# A nanobody against the HigB toxin of Truepera

A lysine on a β-strand, with an arginine as its next neighbour, gives this site its character: two long side chains that offer both a hydrocarbon stem and a positive tip. They belong to a HigB family toxin from a type II toxin-antitoxin system of Truepera. The binder is a nanobody of 125 residues.

Target sequence: MNVVAPRTLRAFWEKHPHAETPLRDWLKLMQGSSFTNFSKLREVFPSADYVAAQELSIFNIGGNKYRLVTFIRYTSQTVFIKRVMTHAEYTRWNAQRRP

Starting nanobody: QVQLVESGGGSVQAGGSLRLSCAASGSDGPFFAMGWFRQAPGKEREGVAALEVFGGPPYYADSVKGRFTVSLDNAKNTVYLQMNSLKPEDTALYYCAARDVDTGGALDPENYDYWGQGTQVTVSA

In silico complex, binder last:
């Protein structure tokens, strides 16, 4: 799949060095894959969450340490990176988001 | 091609109100955030207010807190700025802006990818 804005990952791991390897692994796997829908994506990323109201796909990175927020357009095979957060940041953001 | 079209600018006396609107079109995916910026003559462009498309608290410049309210209609891809208790210091060209990703501060113009043409707001004493 085509991943848009991968520079966002580098900006995050420059502040969070332990995120680099798991984010690079995620990026390589996503770029080398072709998913037709979220169910197929979850076969490879079993801990991924889907937020139907905003059509967000949220990945666990480095076990439970980080969250990667994306929007995926399956018709164009394109993944738009929106935000990378620590688990604590994600918990606060998700509580304020009001799905 | 992404297009941002501002409307609602005009002239008003101090203490008055205006509501700005910005309709977005032509984006390939959803934006991360939309916001309002302003530039007075001889000054640099400054952030006024911004909202994240997927939720979260709004961001405001200190000079407008309590007077301005930013809101978003996701169904219409439209961001609004309600401006109350207007002051002559609020006189500026107001720009709508949008960004694709979280790259830093919400009111920093350098973090925004798409810009409108601007709408003039003039506040008389």
């Amino acid at each position: 799949m085509n991943v848009v804005a991968p520079r966002t990952l580098r900006a995050f791991w420059e502040k969070h060095p332990h995120a680099e390897t798991p984010l690079r692994d995620w990026l390589k796997l996503m770029q080398g894959s072709s998913f037709t829908n979220f169910s197929k994506l979850r076969e490879v990323f079993p801990s991924a969450d889907y937020v139907a109201a905003q059509e967000l796909s949220i990945f666990n990175i480095g076990g439970n340490k980080y969250r990667l927020v994306t929007f995926i357009r399956y018709t164009s095979q394109t993944v738009f990176i929106k935000r990378v957060m620590t688990h604590a940041e994600y918990t606060r953001w998700n509580a304020q988001r009001r799905p | 091609q992404v297009q941002l079209v501002e409307s609602g600018g005009g002239s008003v006396q101090a203490g008055g109100s205006l509501r700005l609107s910005c309709a977005a079109s032509g984006s390939d995916g959803p934006f991360f955030a939309m916001g309002w910026f302003r530039q007075a003559p001889g000054k640099e462009r400054e952030g006024v207010a911004a909202l994240e498309v997927f939720g979260g608290p709004p961001y405001y410049a200190d000079s407008v807190k309590g007077r301005f309210t930013v809101s978003l209609d996701n169904a219409k891809n439209t961001v609004y700025l309600q401006m109350n208790s207007l002051k002559p210091e609020d006189t500026a060209l107001y720009y709508c802006a949008a960004r694709d990703v979280d790259t830093g501060g919400a009111l920093d113009p350098e973090n925004y990818d798409y810009w409108g043409q601007g709408t003039q707001v003039t506040v008389s004493a």

Every structure here is a model, and each effect on binding comes from a computed interface score rather than an experiment. Residues are numbered sequentially along each chain, without an antibody numbering scheme. Mutations are always in the nanobody, and each candidate is compared with the parent sequence, the best design up to that point.

The lysine and arginine are target K82 and R83, and all three nanobody loops approach them in the starting model. In CDR1, P30 and F32 contact K82, while D28 forms a salt bridge with target R73. In CDR2, E52 pairs with R83 and hydrogen-bonds to target W93, and F54 lies against target Q54, L56 and K82. In CDR3, D100 and D102 make backbone hydrogen bonds to K82, and D102 also pairs with R83.

## The loops around target K82 and R83

The first candidate, P30G+V101L, ranks far worse than the starting sequence. P30 rests against target F71 and makes a backbone hydrogen bond to K82, whereas V101 only grazes target A5, T8, I81 and K82. The candidate has no reliable binding pose, so its new contacts cannot be read. Glycine removes the proline ring and loosens the loop, and leucine adds bulk; either could be responsible.

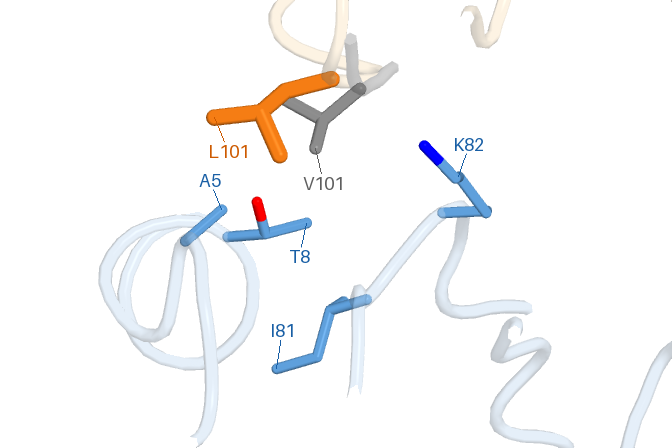
V101L laid onto the parent's pose near target A5, T8, I81 and K82, with the old side chain gray, the new one orange and the target's residues blue. In every panel, a dashed line is a polar contact in that particular model; only those that persist from model to model count as bonds in the text.

Y59N+D102Y comes out ahead in the prediction and becomes the parent sequence. Position 59 in CDR2 makes no lasting target contact with either residue. Y102 gives up the salt bridge to target R83 but still lies against that arginine and keeps the main-chain hydrogen bond with K82. Nanobody V101 also settles against target T8. An aromatic ring is a plausible partner for arginine, although the two mutations are not tested separately.

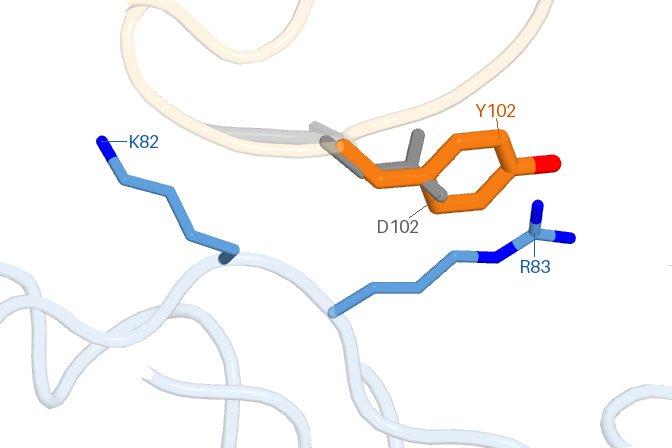
D102Y beside target K82 and R83.

F54Y+Y102G is superior by the score and is carried forward in turn. Y54 stays against target Q54 and L56 and gains a backbone hydrogen bond to Q54, but loses its contact with K82. G102 no longer touches R83, yet retains the main-chain bond with K82, which needs no side chain. Nanobody V101 loses contact with target T8 and K82, and nanobody G56 loses a main-chain bond with target Q96. The new bond at position 54 may help, but with so much lost, the contacts do not fully explain the gain.

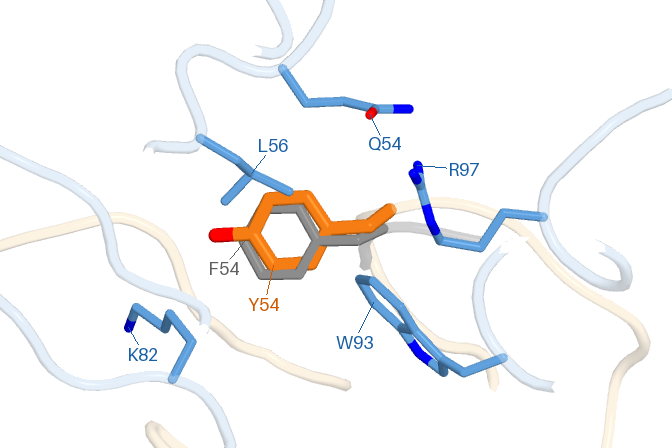
F54Y among target Q54, L56, K82, W93 and R97.

## CDR3 and the target's N-terminal helix

G29V+D100K+V101L is predicted to diminish binding greatly, and the model cannot place it with confidence. In the parent, G29 brushes target R73 and F80, D100 makes a backbone hydrogen bond to K82, and V101 is only loosely in contact. Lysine at position 100 reverses a charge beside a positive patch, a likely source of repulsion, though the larger side chains at 29 and 101 could also interfere.

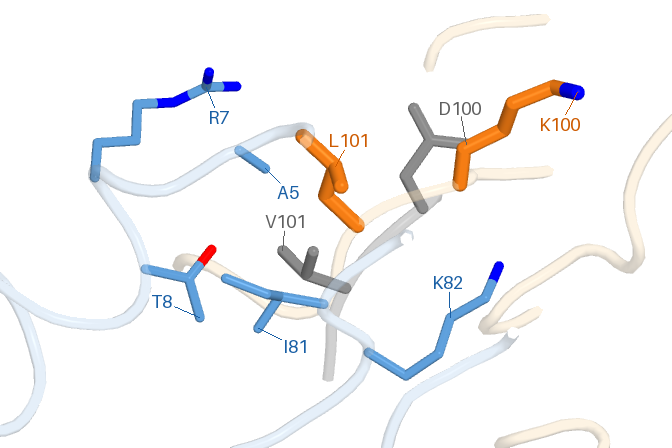
V101L and D100K near target A5, R7, T8, I81 and K82.

With N59Y+V101D+G102Y, the design ranks better, and this candidate takes over as the parent sequence. Where valine made only glancing contact, D101 fits against target A5, T8 and K82, forms a salt bridge with R7 and hydrogen-bonds to T8. Y102 regains the contact with R83, nanobody T103 now meets target A11, and the restored Y59 remains out of steady contact. A short acidic side chain suits the neighbouring arginine and threonine of the helix, making D101 the likeliest contributor, though the gain belongs to the three mutations together.

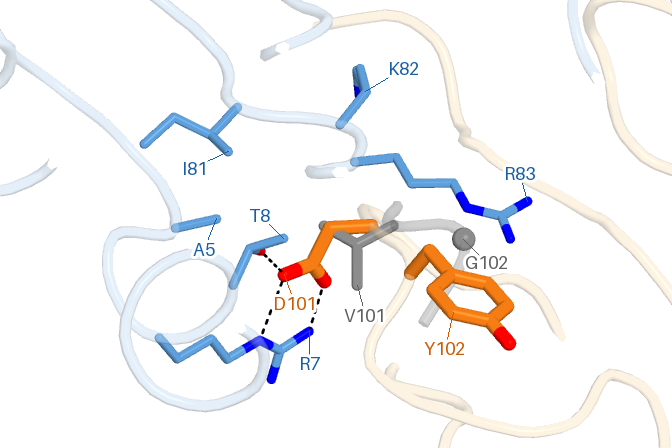
V101D and G102Y with target A5, R7, T8, I81, K82 and R83.

G55Q+D101Y falls far behind in the prediction, with no dependable pose. Tyrosine cannot reproduce the salt bridge from D101 to target R7, and it needs much more room. G55 in CDR2 only skims target Q96 and R97, but a glutamine there might crowd that helix or strain the loop.

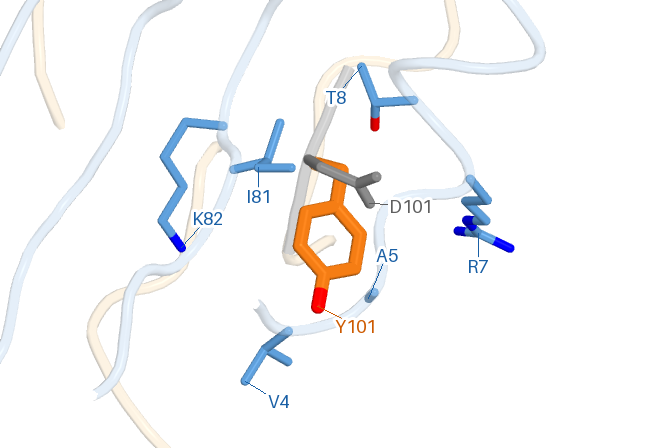
D101Y near target V4, A5, R7, T8, I81 and K82.

Y54T+P57L+D101L is strongly deleterious in the prediction, and its placement is uncertain. Threonine removes the ring that lies against target Q54, L56 and, in this parent, K82 again. L57 replaces the proline that rests on target Q96, while L101 offers neither a charge to R7 nor a side-chain hydrogen bond to T8. With three contact positions altered at once, no single cause can be assigned.

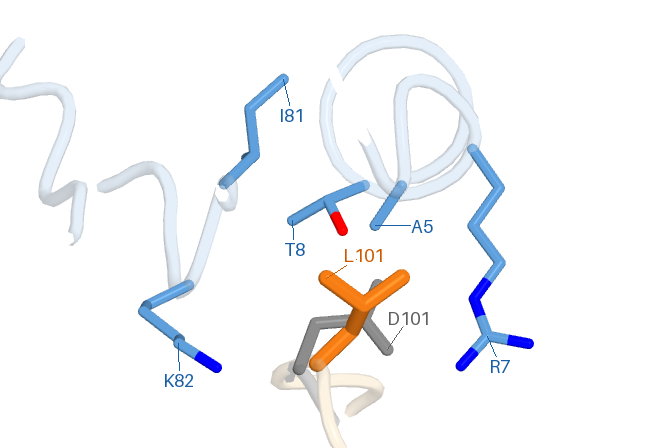
D101L laid onto the parent's pose beside target A5, R7, T8, I81 and K82.

## CDR1 and the aromatic patch at target F71 and F80

G29A+P30S+Y102F ranks far worse and yields no trustworthy complex. The changes look modest: a methyl group added near target R73 and F80, a serine for the proline against F71, and a hydroxyl removed from the ring against R83. However, glycine permits unusual backbone angles and proline restricts them, so replacing both may reshape CDR1. The effect of Y102F alone is unknown.

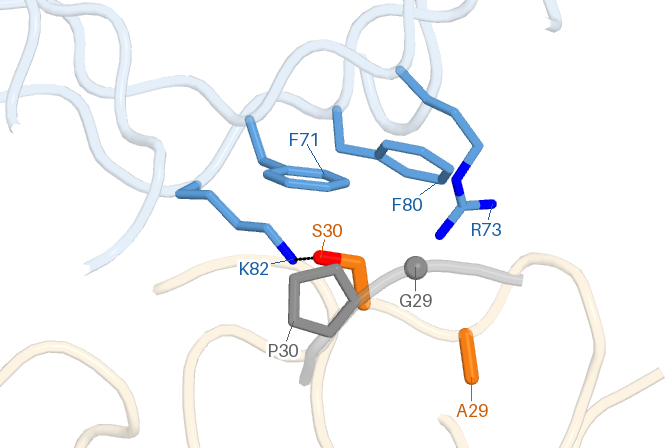
P30S and G29A near target F71, R73, F80 and K82.

G29P+P30L, confined to CDR1, is far inferior by the score. No pose is firm enough to show whether leucine can take over the contact with target F71. Moving the proline one place earlier stiffens a flexible position and frees a rigid one, which suggests that loop shape matters here as well as hydrophobic surface.

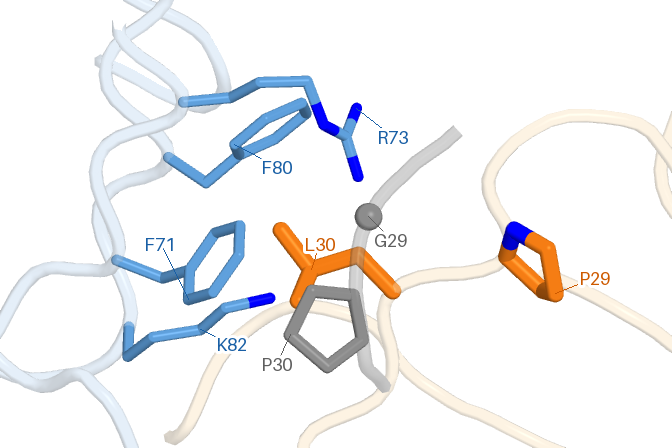
P30L and G29P laid onto the parent's pose by target F71, R73, F80 and K82.

## Charges facing target R7 and R83

E52Q+D101H is predicted to diminish binding sharply, leaving the nanobody without a well-defined position. In the parent, E52 pairs with target R83 and hydrogen-bonds to W93, while D101 pairs with R7. Glutamine and histidine can still form hydrogen bonds, but neither carries a negative charge. The result is consistent with a need for at least one of these salt bridges.

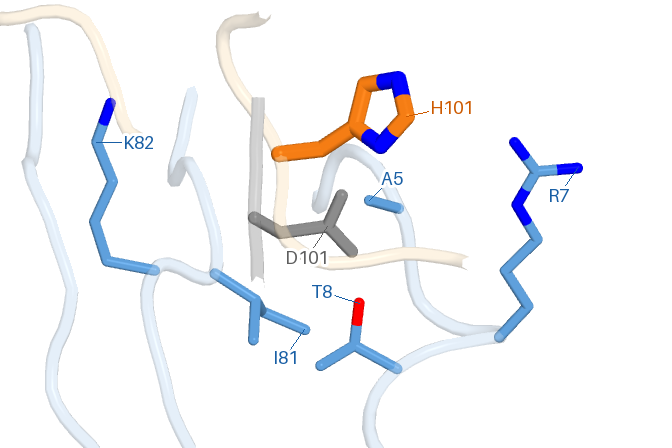
D101H beside target A5, R7, T8, I81 and K82.

F32E+D113R comes out far behind in the prediction. E32 forms a new salt bridge with target R83, but gives up the packing of phenylalanine against K82 and R83. In CDR3, D113 pairs with target R7, whereas R113 makes no persistent contact. Elsewhere, nanobody T103 gains contact with target T8, and D28 loses its salt bridge to R73. The new ion pair apparently cannot repay these losses, so adding an acid near a positive patch is no guarantee of improvement.

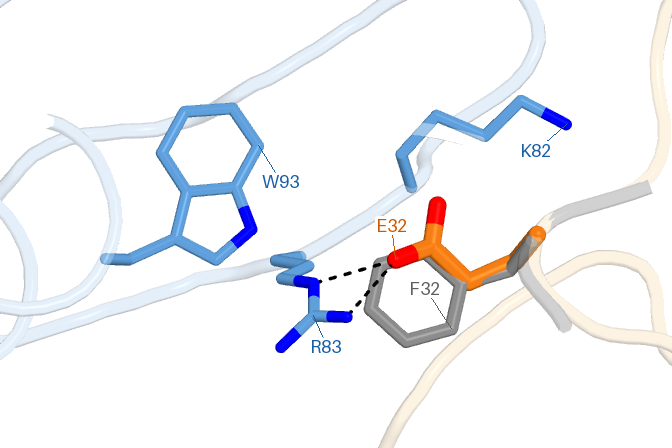
F32E with target K82, R83 and W93.

G56Q+D101T ranks much worse, and the model finds no convincing arrangement for it. Nanobody G56 shares a main-chain hydrogen bond with target Q96 in the parent, and glutamine may disfavor the backbone shape this requires. Threonine at 101 could in principle still hydrogen-bond to target T8, but it cannot supply the charge for R7.

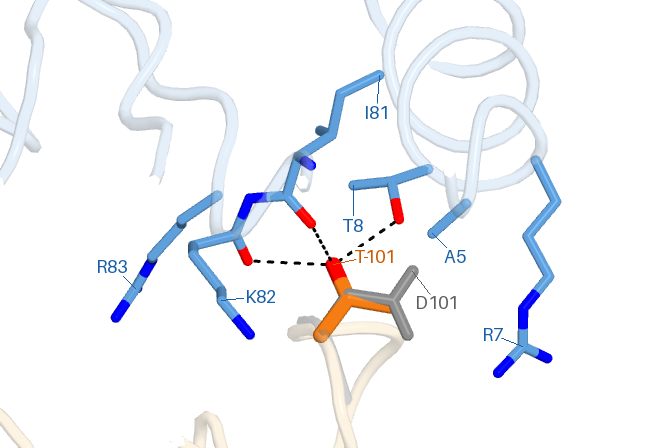
D101T near target A5, R7, T8, I81, K82 and R83.

## The side chains flanking target K82

For P30W+Y54V, the prediction is strongly deleterious, with no reliable pose. Tryptophan puts a large double ring where a compact proline meets target F71. Valine is probably too short to span target Q54, L56 and K82 as tyrosine does. Crowding at one position and a gap at the other are both plausible.

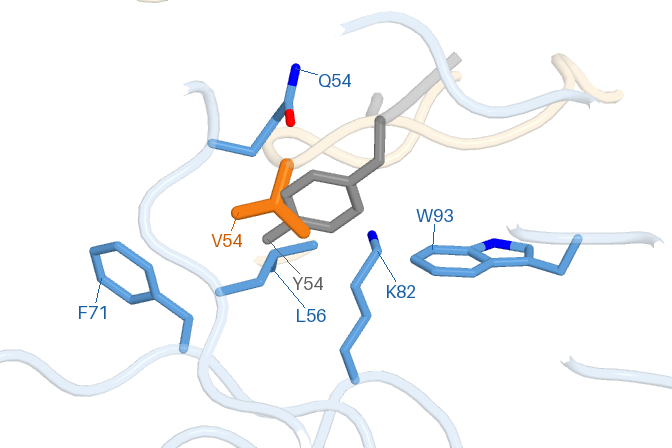
Y54V among target Q54, L56, F71, K82 and W93.

D101Q+Y102K is far inferior by the score, and its contacts cannot be assigned with confidence. Glutamine removes the charge that pairs with target R7, and lysine brings a positive charge to where tyrosine lies against R83. Position 102 has accommodated aspartate, tyrosine and glycine, so repulsion seems a likelier problem there than loss of the ring.

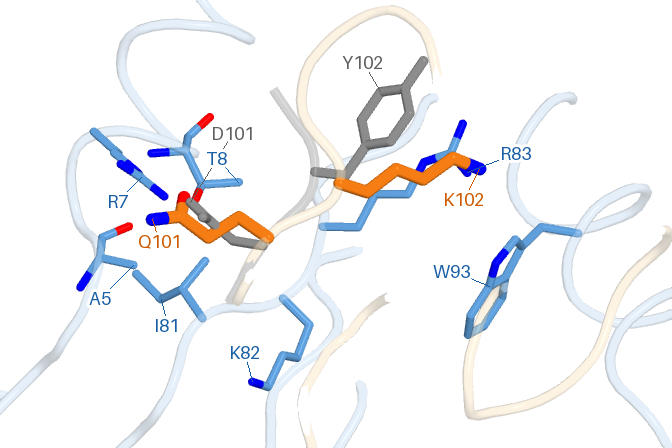
D101Q and Y102K laid onto the parent's pose near target A5, R7, T8, I81, K82, R83 and W93.

Y54L+G55V lands well behind the parent in the prediction, again without a settled pose. Leucine remains hydrophobic but lacks the flat face that phenylalanine and tyrosine present to target Q54 and L56. Branched valine at 55 may also distort the glycine-rich turn beside target Q96 and R97.

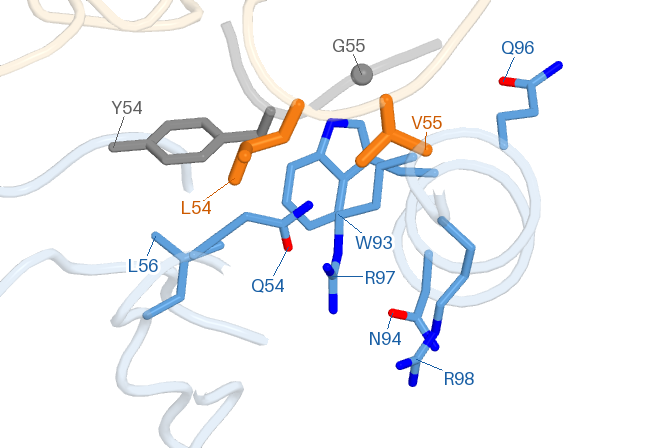
Y54L and G55V laid onto the parent's pose by target Q54, L56, W93, Q96 and R97.

P30M+P57V+D113S is predicted to diminish binding severely, and no dependable complex emerges. The mutations remove the prolines that meet target F71 and Q96, along with the acid at 113 that pairs with R7. Looser loops and weaker charge pairing could both contribute.

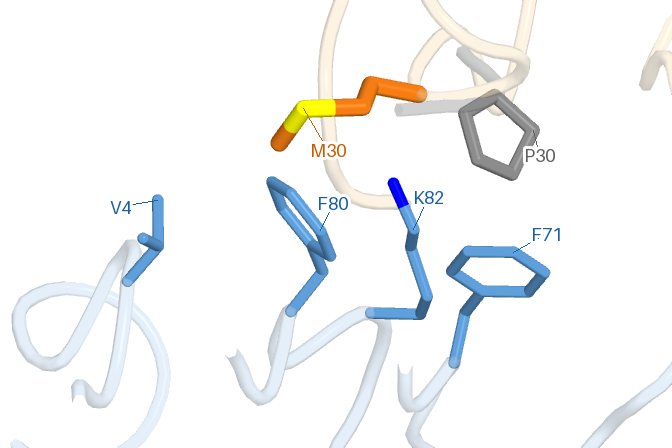
P30M laid onto the parent's pose near target V4, F71, F80 and K82.

## What the target wants from a binder

The best design is the one produced by N59Y+V101D+G102Y. It differs from the start by F54Y+V101D+D102Y, ranks far better, and has a confidently predicted interface.

Final nanobody: QVQLVESGGGSVQAGGSLRLSCAASGSDGPFFAMGWFRQAPGKEREGVAALEVYGGPPYYADSVKGRFTVSLDNAKNTVYLQMNSLKPEDTALYYCAARDDYTGGALDPENYDYWGQGTQVTVSA

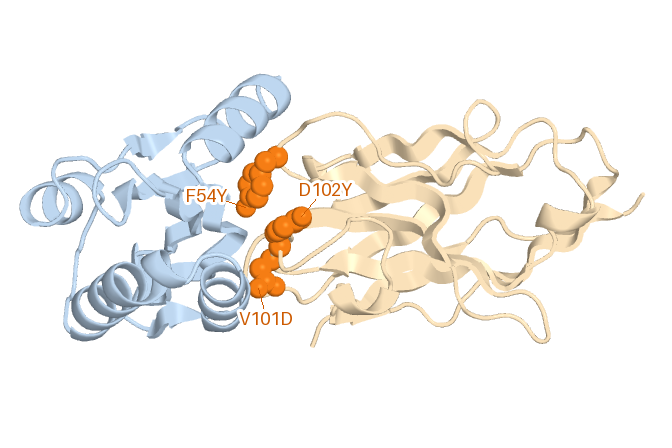
The whole final complex, with the target pale blue, the nanobody pale orange and the side chains that differ from the start as orange spheres.

The predictions favor a binder that surrounds target K82 with packing and backbone hydrogen bonds while placing acids at the nearby arginines. In the nanobody, D28 pairs with target R73, E52 with R83, and D101 and D113 with R7. P30, D100 and the main chain of position 102 hold K82 through hydrogen bonds.

Aromatic rings are favored at nanobody position 32, against target K82 and R83, and at 54, against Q54 and L56. Tyrosine suits position 102, although its bond to K82 persists even with glycine. Position 59 makes no steady contact as either tyrosine or asparagine.

The predictions also favor keeping G29, P30, G55, G56 and P57, which probably shape CDR1 and CDR2. They argue against positive charges at 100, 102 and 113, non-aromatic residues at 54, and bulky or uncharged replacements for D101. Because every candidate carries several mutations, these preferences are inferred from combinations rather than established one residue at a time.